Designing a minibinder for a bacterial PRAI domain

The target is a bacterial protein containing an N-(5'-phosphoribosyl)anthranilate isomerase (PRAI) domain. Its site combines a strand, the neighbouring loops and helices near the C-terminus, and the binder is an 80-residue miniprotein. All structures and outcomes here are computed rather than measured, so real binding may differ.

Target sequence: MHLCDGGFLGFIRGEHDILDLMSGFQRIQLNLKFGDVEGRYDPAELVARVRENPQHQFIIQYTKDKAGLLPLLSDVPNHAVLFDESAGRGISPDSWDAPLSGHFCGYAGGMNPDNVQNNIDMIEKVANGHTTWIDMETGVRTDDHFDLDKVRRVLKIAAPYIAP

Starting binder: MEIITKKGKNATLNIVETKKSYYDPDEDEEVEYYDVDVEAVLQKEEGINLIVILSSSDSYYEDEGLPFSIDEAIEIVKEN

Backbone model:
């Protein structure tokens, strides 16, 4: 589930309608990219809201201007950081950043069944034994629907990298 | 829901449906539809090197039904 704009600010304020919508989801992505939320929230309140909701994993989309926020989350067990990079539709970047020290990090952008093997190989090299995740939505959809054939292909490729 | 795969991995398949409606001015009536959010996660319990998360946010009208088979999704996840 993605929270942005008014949804993000409603989460910071603890609004019941936002918290109710979240209750069906384990993973909550906080979209902190530019625009309507910059300077409109207290980072300490964000940290408190994340810490108060340990049933959810909160995903912070990485941006360079979040250097002051991420250290405040480093001891919060239910946070994660997402590198969301794309070189175009269905095209992953030529390289991935190493995981940030003290953070659980994941990768998204342009991944699909045809390139996921190459992306896993690149990410494994930069992860240096750290646990990471790969994340895709568009790359496993066909005509705006969840495509189980694509899901099967991705899982079959990725499963050997996931120990039992 | 939680799934133990054939090779002993932990997985989840989470499906959340939300009923919605809009007014159709051409038909002068409320039209009902559903949003469905699906998330499949494949991971191990501890000391994981890789986690795979596959998701979609789909929409369908009440008379169409879900755009994918839940039973098939479960079997695909279990194969790993």
């Amino acid at each position: 589930m993605h929270l942005c704009d008014g949804g993000f600010l409603g989460f910071i304020r603890g609004e019941h309608d936002i918290l109710d919508l979240m209750s069906g989801f384990q993973r909550i992505q906080l979209n902190l990219k530019f625009g309507d939320v910059e300077g409109r929230y207290d980072p300490a309140e964000l940290v408190a809201r994340v810490r108060e909701n340990p049933q959810h994993q909160f995903i912070i989309q990485y941006t360079k201007d979040k250097a002051g926020l991420l250290p405040l989350l480093s001891d919060v067990p239910n946070h994660a950081v997402l590198f969301d990079e794309s070189a175009g539709r269905g095209i992953s970047p030529d390289s991935w950043d190493a995981p940030l020290s003290g953070h659980f990090c994941g990768y998204a952008g342009g991944m699909n069944p045809d390139n996921v093997q190459n992306n896993i190989d690149m990410i494994e090299k930069v992860a240096n034994g750290h646990t990471t995740w790969i994340d895709m939505e568009t790359g496993v959809r066909t005509d705006d629907h969840f495509d189980l054939d694509k899901v099967r292909r991705v899982l079959k490729i990725a499963a050997p990298y996931i120990a039992p | 829901m939680e799934i133990i795969t054939k090779k002993g991995k932990n997985a989840t398949l989470n499906i959340v449906e939300t009923k919605k409606s809009y007014y159709d001015p051409d038909e002068d009536e409320e039209v009902e539809y559903y949003d469905v959010d699906v998330e499949a996660v494949l991971q191990k319990e501890e000391g994981i090197n890789l986690i795979v998360i596959l998701s979609s946010s789909d929409s369908y009208y009440e008379d169409e039904g879900l755009p994918f088979s839940i039973d098939e999704a479960i079997e695909i996840v279990k194969e790993n």

At the outset, the binder's fourth strand pairs with the target's backbone from Thr132 to Met136, while its helix lies against target Leu148 and Arg152. Each step makes substitutions in the parent sequence, the best design so far, and is compared with it.

1. What happens with L50D in the binder's fourth strand and A73F in its helix? Predicted affinity decreases sharply, and the parent sequence stays. Leu50 lies against the target's Ile120, Ile134 and Tyr161, whereas Asp50 gives these up for a salt bridge with target Arg27. Phe73 keeps alanine's contact with target Leu148 and adds Phe146. Replacing a hydrophobic anchor with a charge is the likelier cause, although the two substitutions are not tested apart.

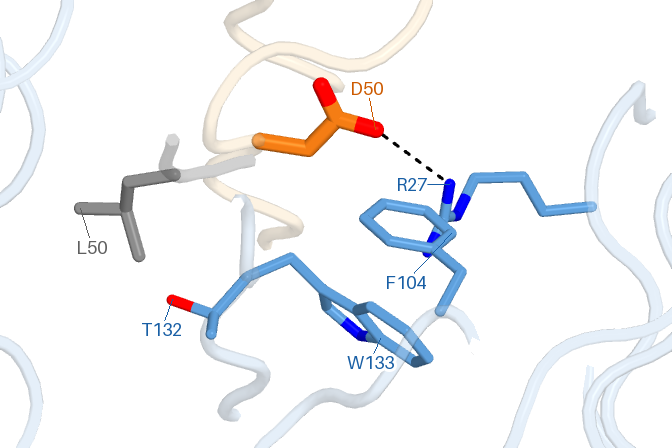
L50D, with the old binder laid onto the new pose, near target Arg27, Phe104, Thr132 and Trp133 (old side chain gray, new one orange, target residues blue). Throughout, dashed lines are the polar contacts of just the one model drawn; the text follows the consensus of the predictions, so the two can differ.

2. How does the binder fare with I3L in its first strand and A40I in its third? It ranks better and becomes the parent sequence. Position 3 has no lasting contact with the target before or after. Ala40 has none either, but Ile40 reaches the ring of target Phe146. This added hydrophobic contact is a plausible explanation, though a contribution from Leu3 cannot be excluded.

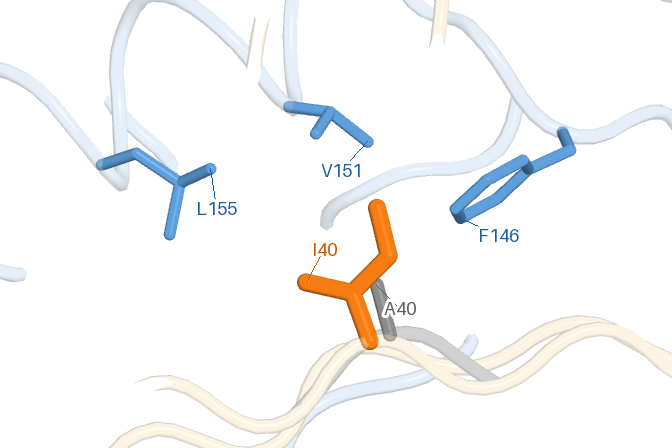
A40I with target Phe146, Val151 and Leu155.

3. What does N49K do in the loop leading into the fourth strand? Predicted affinity increases, and Lys49 is carried forward. Both residues form a backbone hydrogen bond with target Thr132, while the one from Asn49's backbone to target Thr131 disappears. Lysine gains no salt bridge, so the contacts leave the improvement unexplained.

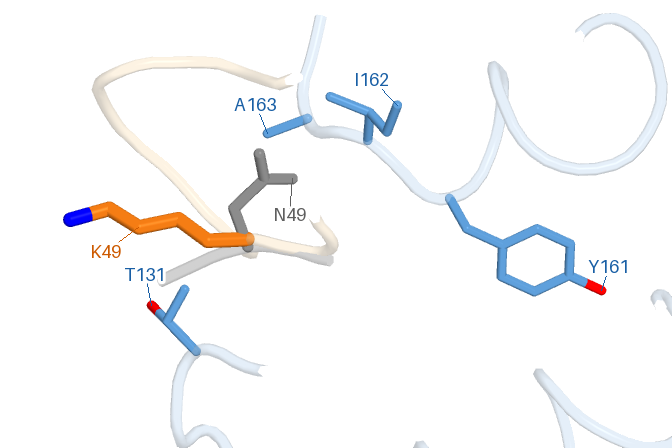
N49K with target Thr131, Tyr161, Ile162 and Ala163.

4. What comes of placing aromatic rings in a loop and at the binder's C-terminus, with I48F and N80F? The variant underperforms in silico and is dropped. Ile48 only grazes target Ile162, whereas Phe48 rests on target Tyr161. Phe80 retains asparagine's contacts with target Leu155 and Ala159 and adds Arg152 and Lys156. Meanwhile, binder Lys44 loses touch with target Ala163. Either ring may disturb the fit at the edge of the site.

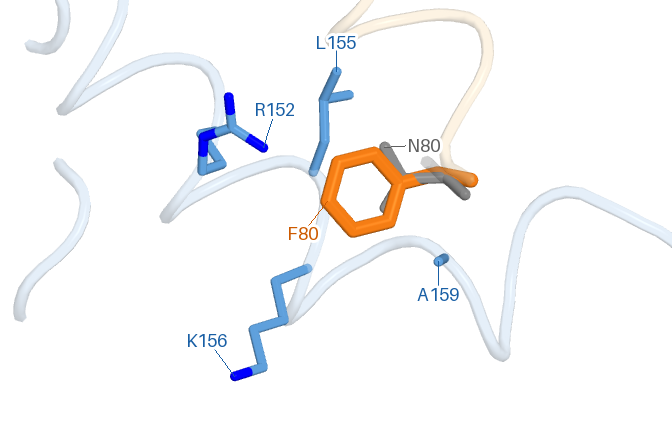
N80F with target Arg152, Leu155, Lys156 and Ala159.

5. Does shortening a side chain in the third strand with L42V matter? Predicted affinity is about the same, so Leu42 stays. Valine meets target Leu155 and Ile162 just as leucine does, suggesting that a smaller hydrophobic residue suffices. Nearby, binder Ile48 gains contact with target Gly129 and His130, while binder Lys49 loses its backbone bond to Thr132.

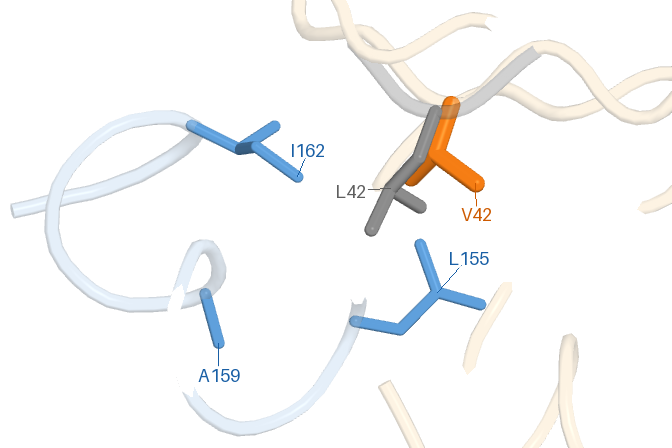
L42V with target Leu155, Ala159 and Ile162.

6. What about exchanging one isomer for another with I40L? The design ranks far worse and is discarded. Ile40 sits against target Phe146, but Leu40 leaves that ring and merely brushes target Val151 and Leu155. Binder Leu42 also loses Leu155. Since size and hydrophobicity hardly change, shape probably matters: isoleucine branches closer to the backbone, which suits a strand and may point it toward Phe146.

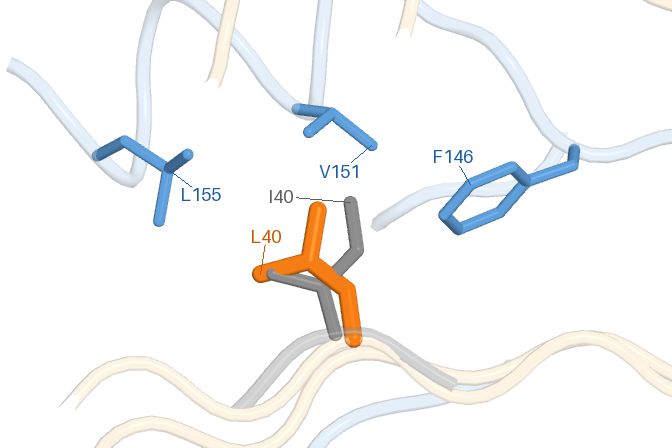
I40L with target Phe146, Val151 and Leu155.

7. How do V52I in the fourth strand and N80Q at the C-terminus perform together? They finish roughly level with the parent sequence, which is retained. Ile52 keeps valine's contacts with target Ile134 and Ile162 and also reaches Ala158, while neighbouring binder Leu50 loses target Tyr161. Gln80 touches target Leu155 and Ala159 as asparagine does. The gain and loss along the strand may cancel out.

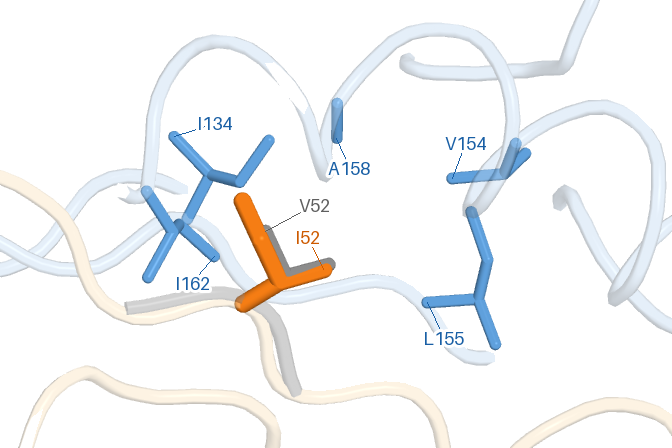
V52I with target Ile134, Val154, Leu155, Ala158 and Ile162.

8. What follows from I40W combined with the loop substitution E46L? This variant is greatly inferior by the score, and neither is kept. Trp40 preserves the contact with target Phe146 and extends to Val151 and Leu155. Position 46 has no steady partner on the target as either residue. Touching Phe146 is evidently no guarantee of success. Tryptophan may be too bulky, consistent with a need for a particular shape here, though Leu46 could share the blame.

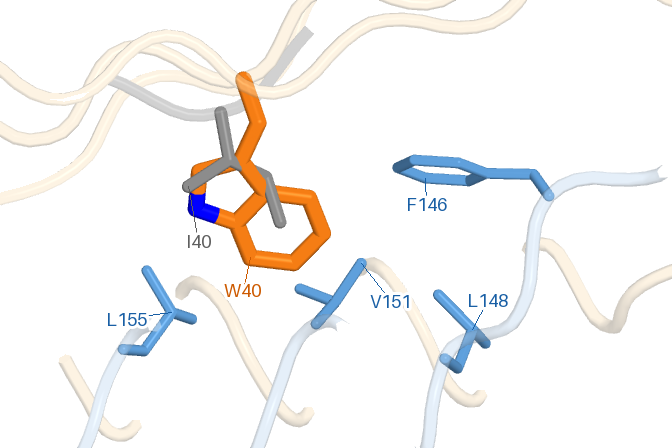
I40W with target Phe146, Leu148, Val151 and Leu155.

9. What is the effect of E79D, which shortens an acidic side chain in the binder's helix? Predicted affinity decreases, so Glu79 remains. Glutamate forms a salt bridge with target Arg152, which aspartate scarcely reaches. Binder Glu72 pairs with that arginine instead, apparently without making up the loss. The extra methylene of glutamate seems necessary to span the gap.

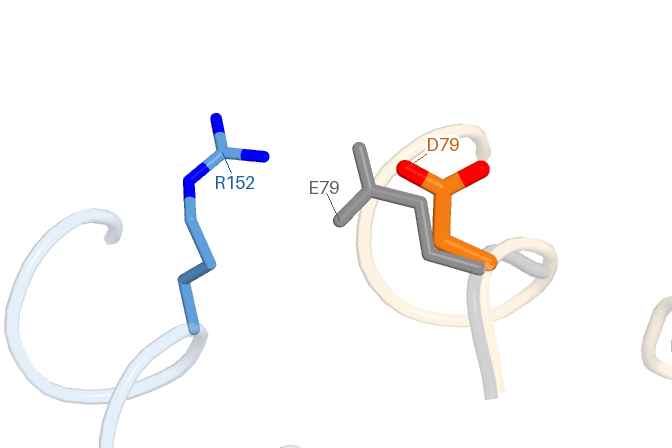
E79D with target Arg152.

10. How do I48G in the loop and S57K in the fourth strand affect the design? The pair outperforms the parent sequence in silico and replaces it. Ile48 has only a glancing contact with target Ile162, whereas Gly48 forms a backbone hydrogen bond to target Thr131, and binder Lys49 now touches target Gly129. Lys57 keeps serine's backbone bond to target Arg141 and shows no new salt bridge. Glycine's flexibility may let the loop settle, but neither substitution can be credited alone.

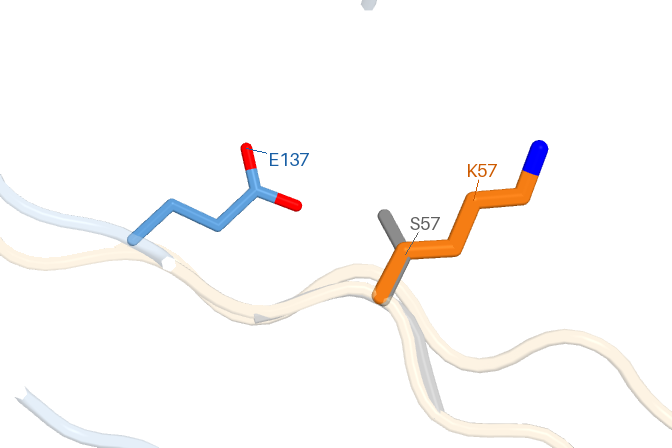
S57K with target Glu137.

11. What results from I53V in the fourth strand together with N80H? The design ranks worse, and both are set aside. Val53 preserves the backbone pairing with target Ile134 and Met136 and the contacts with Arg27 and Trp133, adding Asp135. His80 keeps target Leu155 but loses Ala159. The binder's loop also shifts, trading the bond between Gly48 and target Thr131 for backbone bonds with target Tyr161 and Ile162. That rearrangement may be costly, but which substitution drives it is unclear.

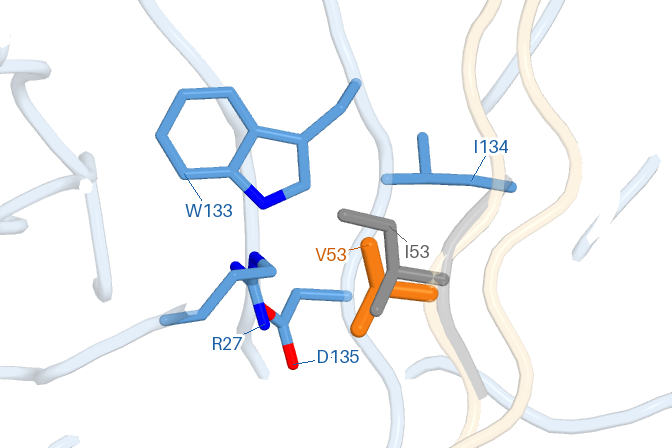
I53V with target Arg27, Trp133, Ile134 and Asp135.

12. Does enlarging position 42 with L42F make a difference? Predicted affinity barely moves, and the parent sequence stands. Phe42 keeps leucine's contacts with target Leu155 and Ile162 and adds Ala159. Taken with the valine result, this suggests a hydrophobic patch that accepts a range of sizes.

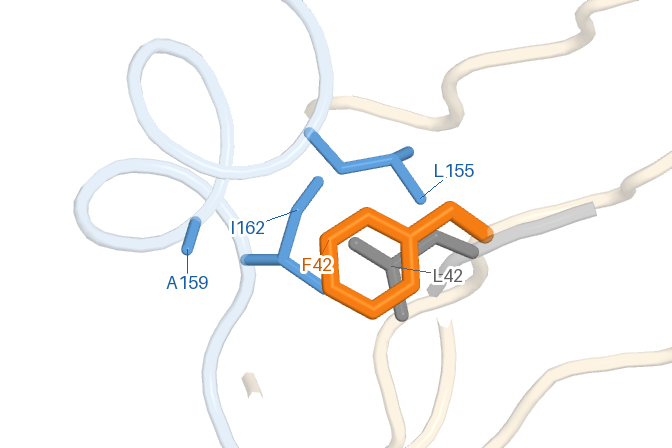
L42F with target Leu155, Ala159 and Ile162.

13. What does S69W do in the loop before the binder's helix? It is inferior by the score and is not adopted. Ser69 hardly meets target Leu148, while Trp69 lies against target His145 and Phe146. Elsewhere, binder Ser56 loses its hydrogen bond to target Arg141, and binder Leu42 and Leu54 lose target Ile162 and Val154, respectively. The large ring may gain its contacts by displacing others.

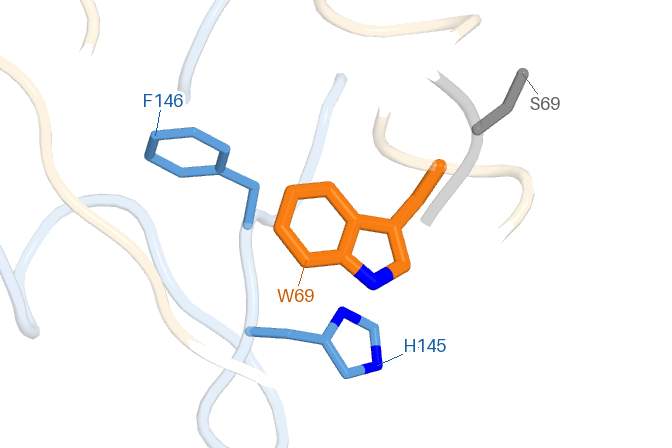
S69W with target His145 and Phe146.

14. And what of a smaller hydrophobic residue there, with S69I? It underperforms in silico, leaving Ser69 in place. Ile69 contacts target Phe146 and Leu148, but binder Pro67 loses target His145, Phe68 loses target Phe146, and Asp58 loses its salt bridge to target Arg141. Both replacements for serine thus appear to unsettle the way the binder meets this target loop.

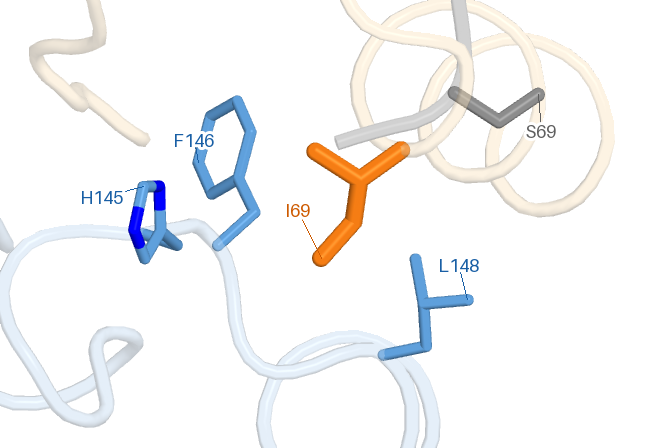
S69I with target His145, Phe146 and Leu148.

15. What happens when L42M is paired with D58V in the fourth strand? Predicted affinity is essentially unchanged, so neither is carried forward. Met42 touches target Leu155 and Ile162, like leucine. Val58 stays against target His145 and Phe146 but lacks aspartate's salt bridge to Arg141 and its hydrogen bond to the Phe146 backbone. These polar bonds may be dispensable, or hydrophobic packing may offset their loss.

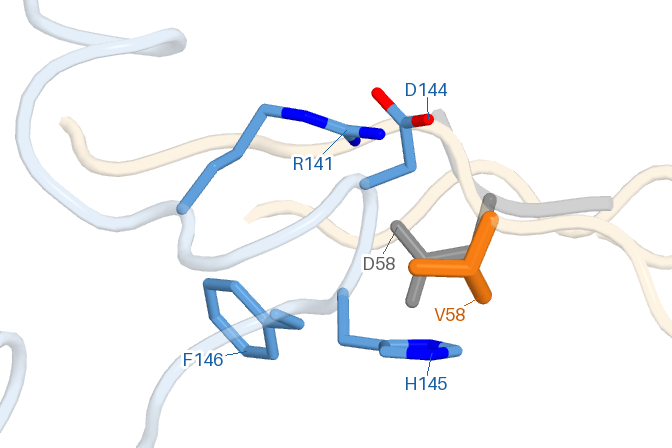
D58V with target Arg141, Asp144, His145 and Phe146.

The best design overall comes from step 10 and carries I3L, A40I, I48G, N49K and S57K. It ranks far better than the starting binder, and its interface is predicted with confidence.

Final binder: MELITKKGKNATLNIVETKKSYYDPDEDEEVEYYDVDVEIVLQKEEGGKLIVILSSKDSYYEDEGLPFSIDEAIEIVKEN

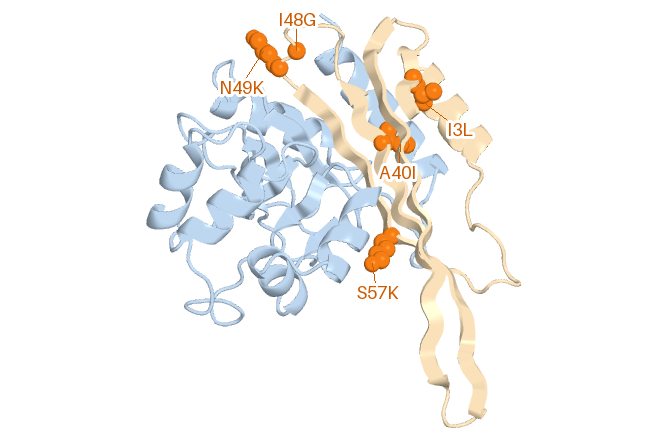
The final complex, with the target pale blue, the binder pale orange and side chains that differ from the start as orange spheres.

For this target, the predictions favor a binder strand paired with target Thr132, Ile134 and Met136, supported by hydrophobic side chains. Binder Leu50 and Val52 cover target Ile134 and its surroundings, Ile51 and Ile53 flank target Trp133, and Leu54 reaches target Val151, Val154 and Leu155. Around target Phe146 and Leu148, they favor isoleucine at binder position 40, with Phe68 and Ile76 in place and a small serine at 69. Glutamate at binder position 79 supplies the reach for target Arg152, and the best design has Gly48 and Lys49 leading into the strand. Binder position 42 accepts several hydrophobic residues.

The predictions disfavor leucine at binder position 40, larger hydrophobic residues at 69 and aspartate at 79. Aspartate at 50, tryptophan at 40 and rings at 48 or 80 also look unfavorable, though each appears only alongside another substitution. Extra contacts alone do not raise predicted affinity, and are best sought where they leave the existing fit intact.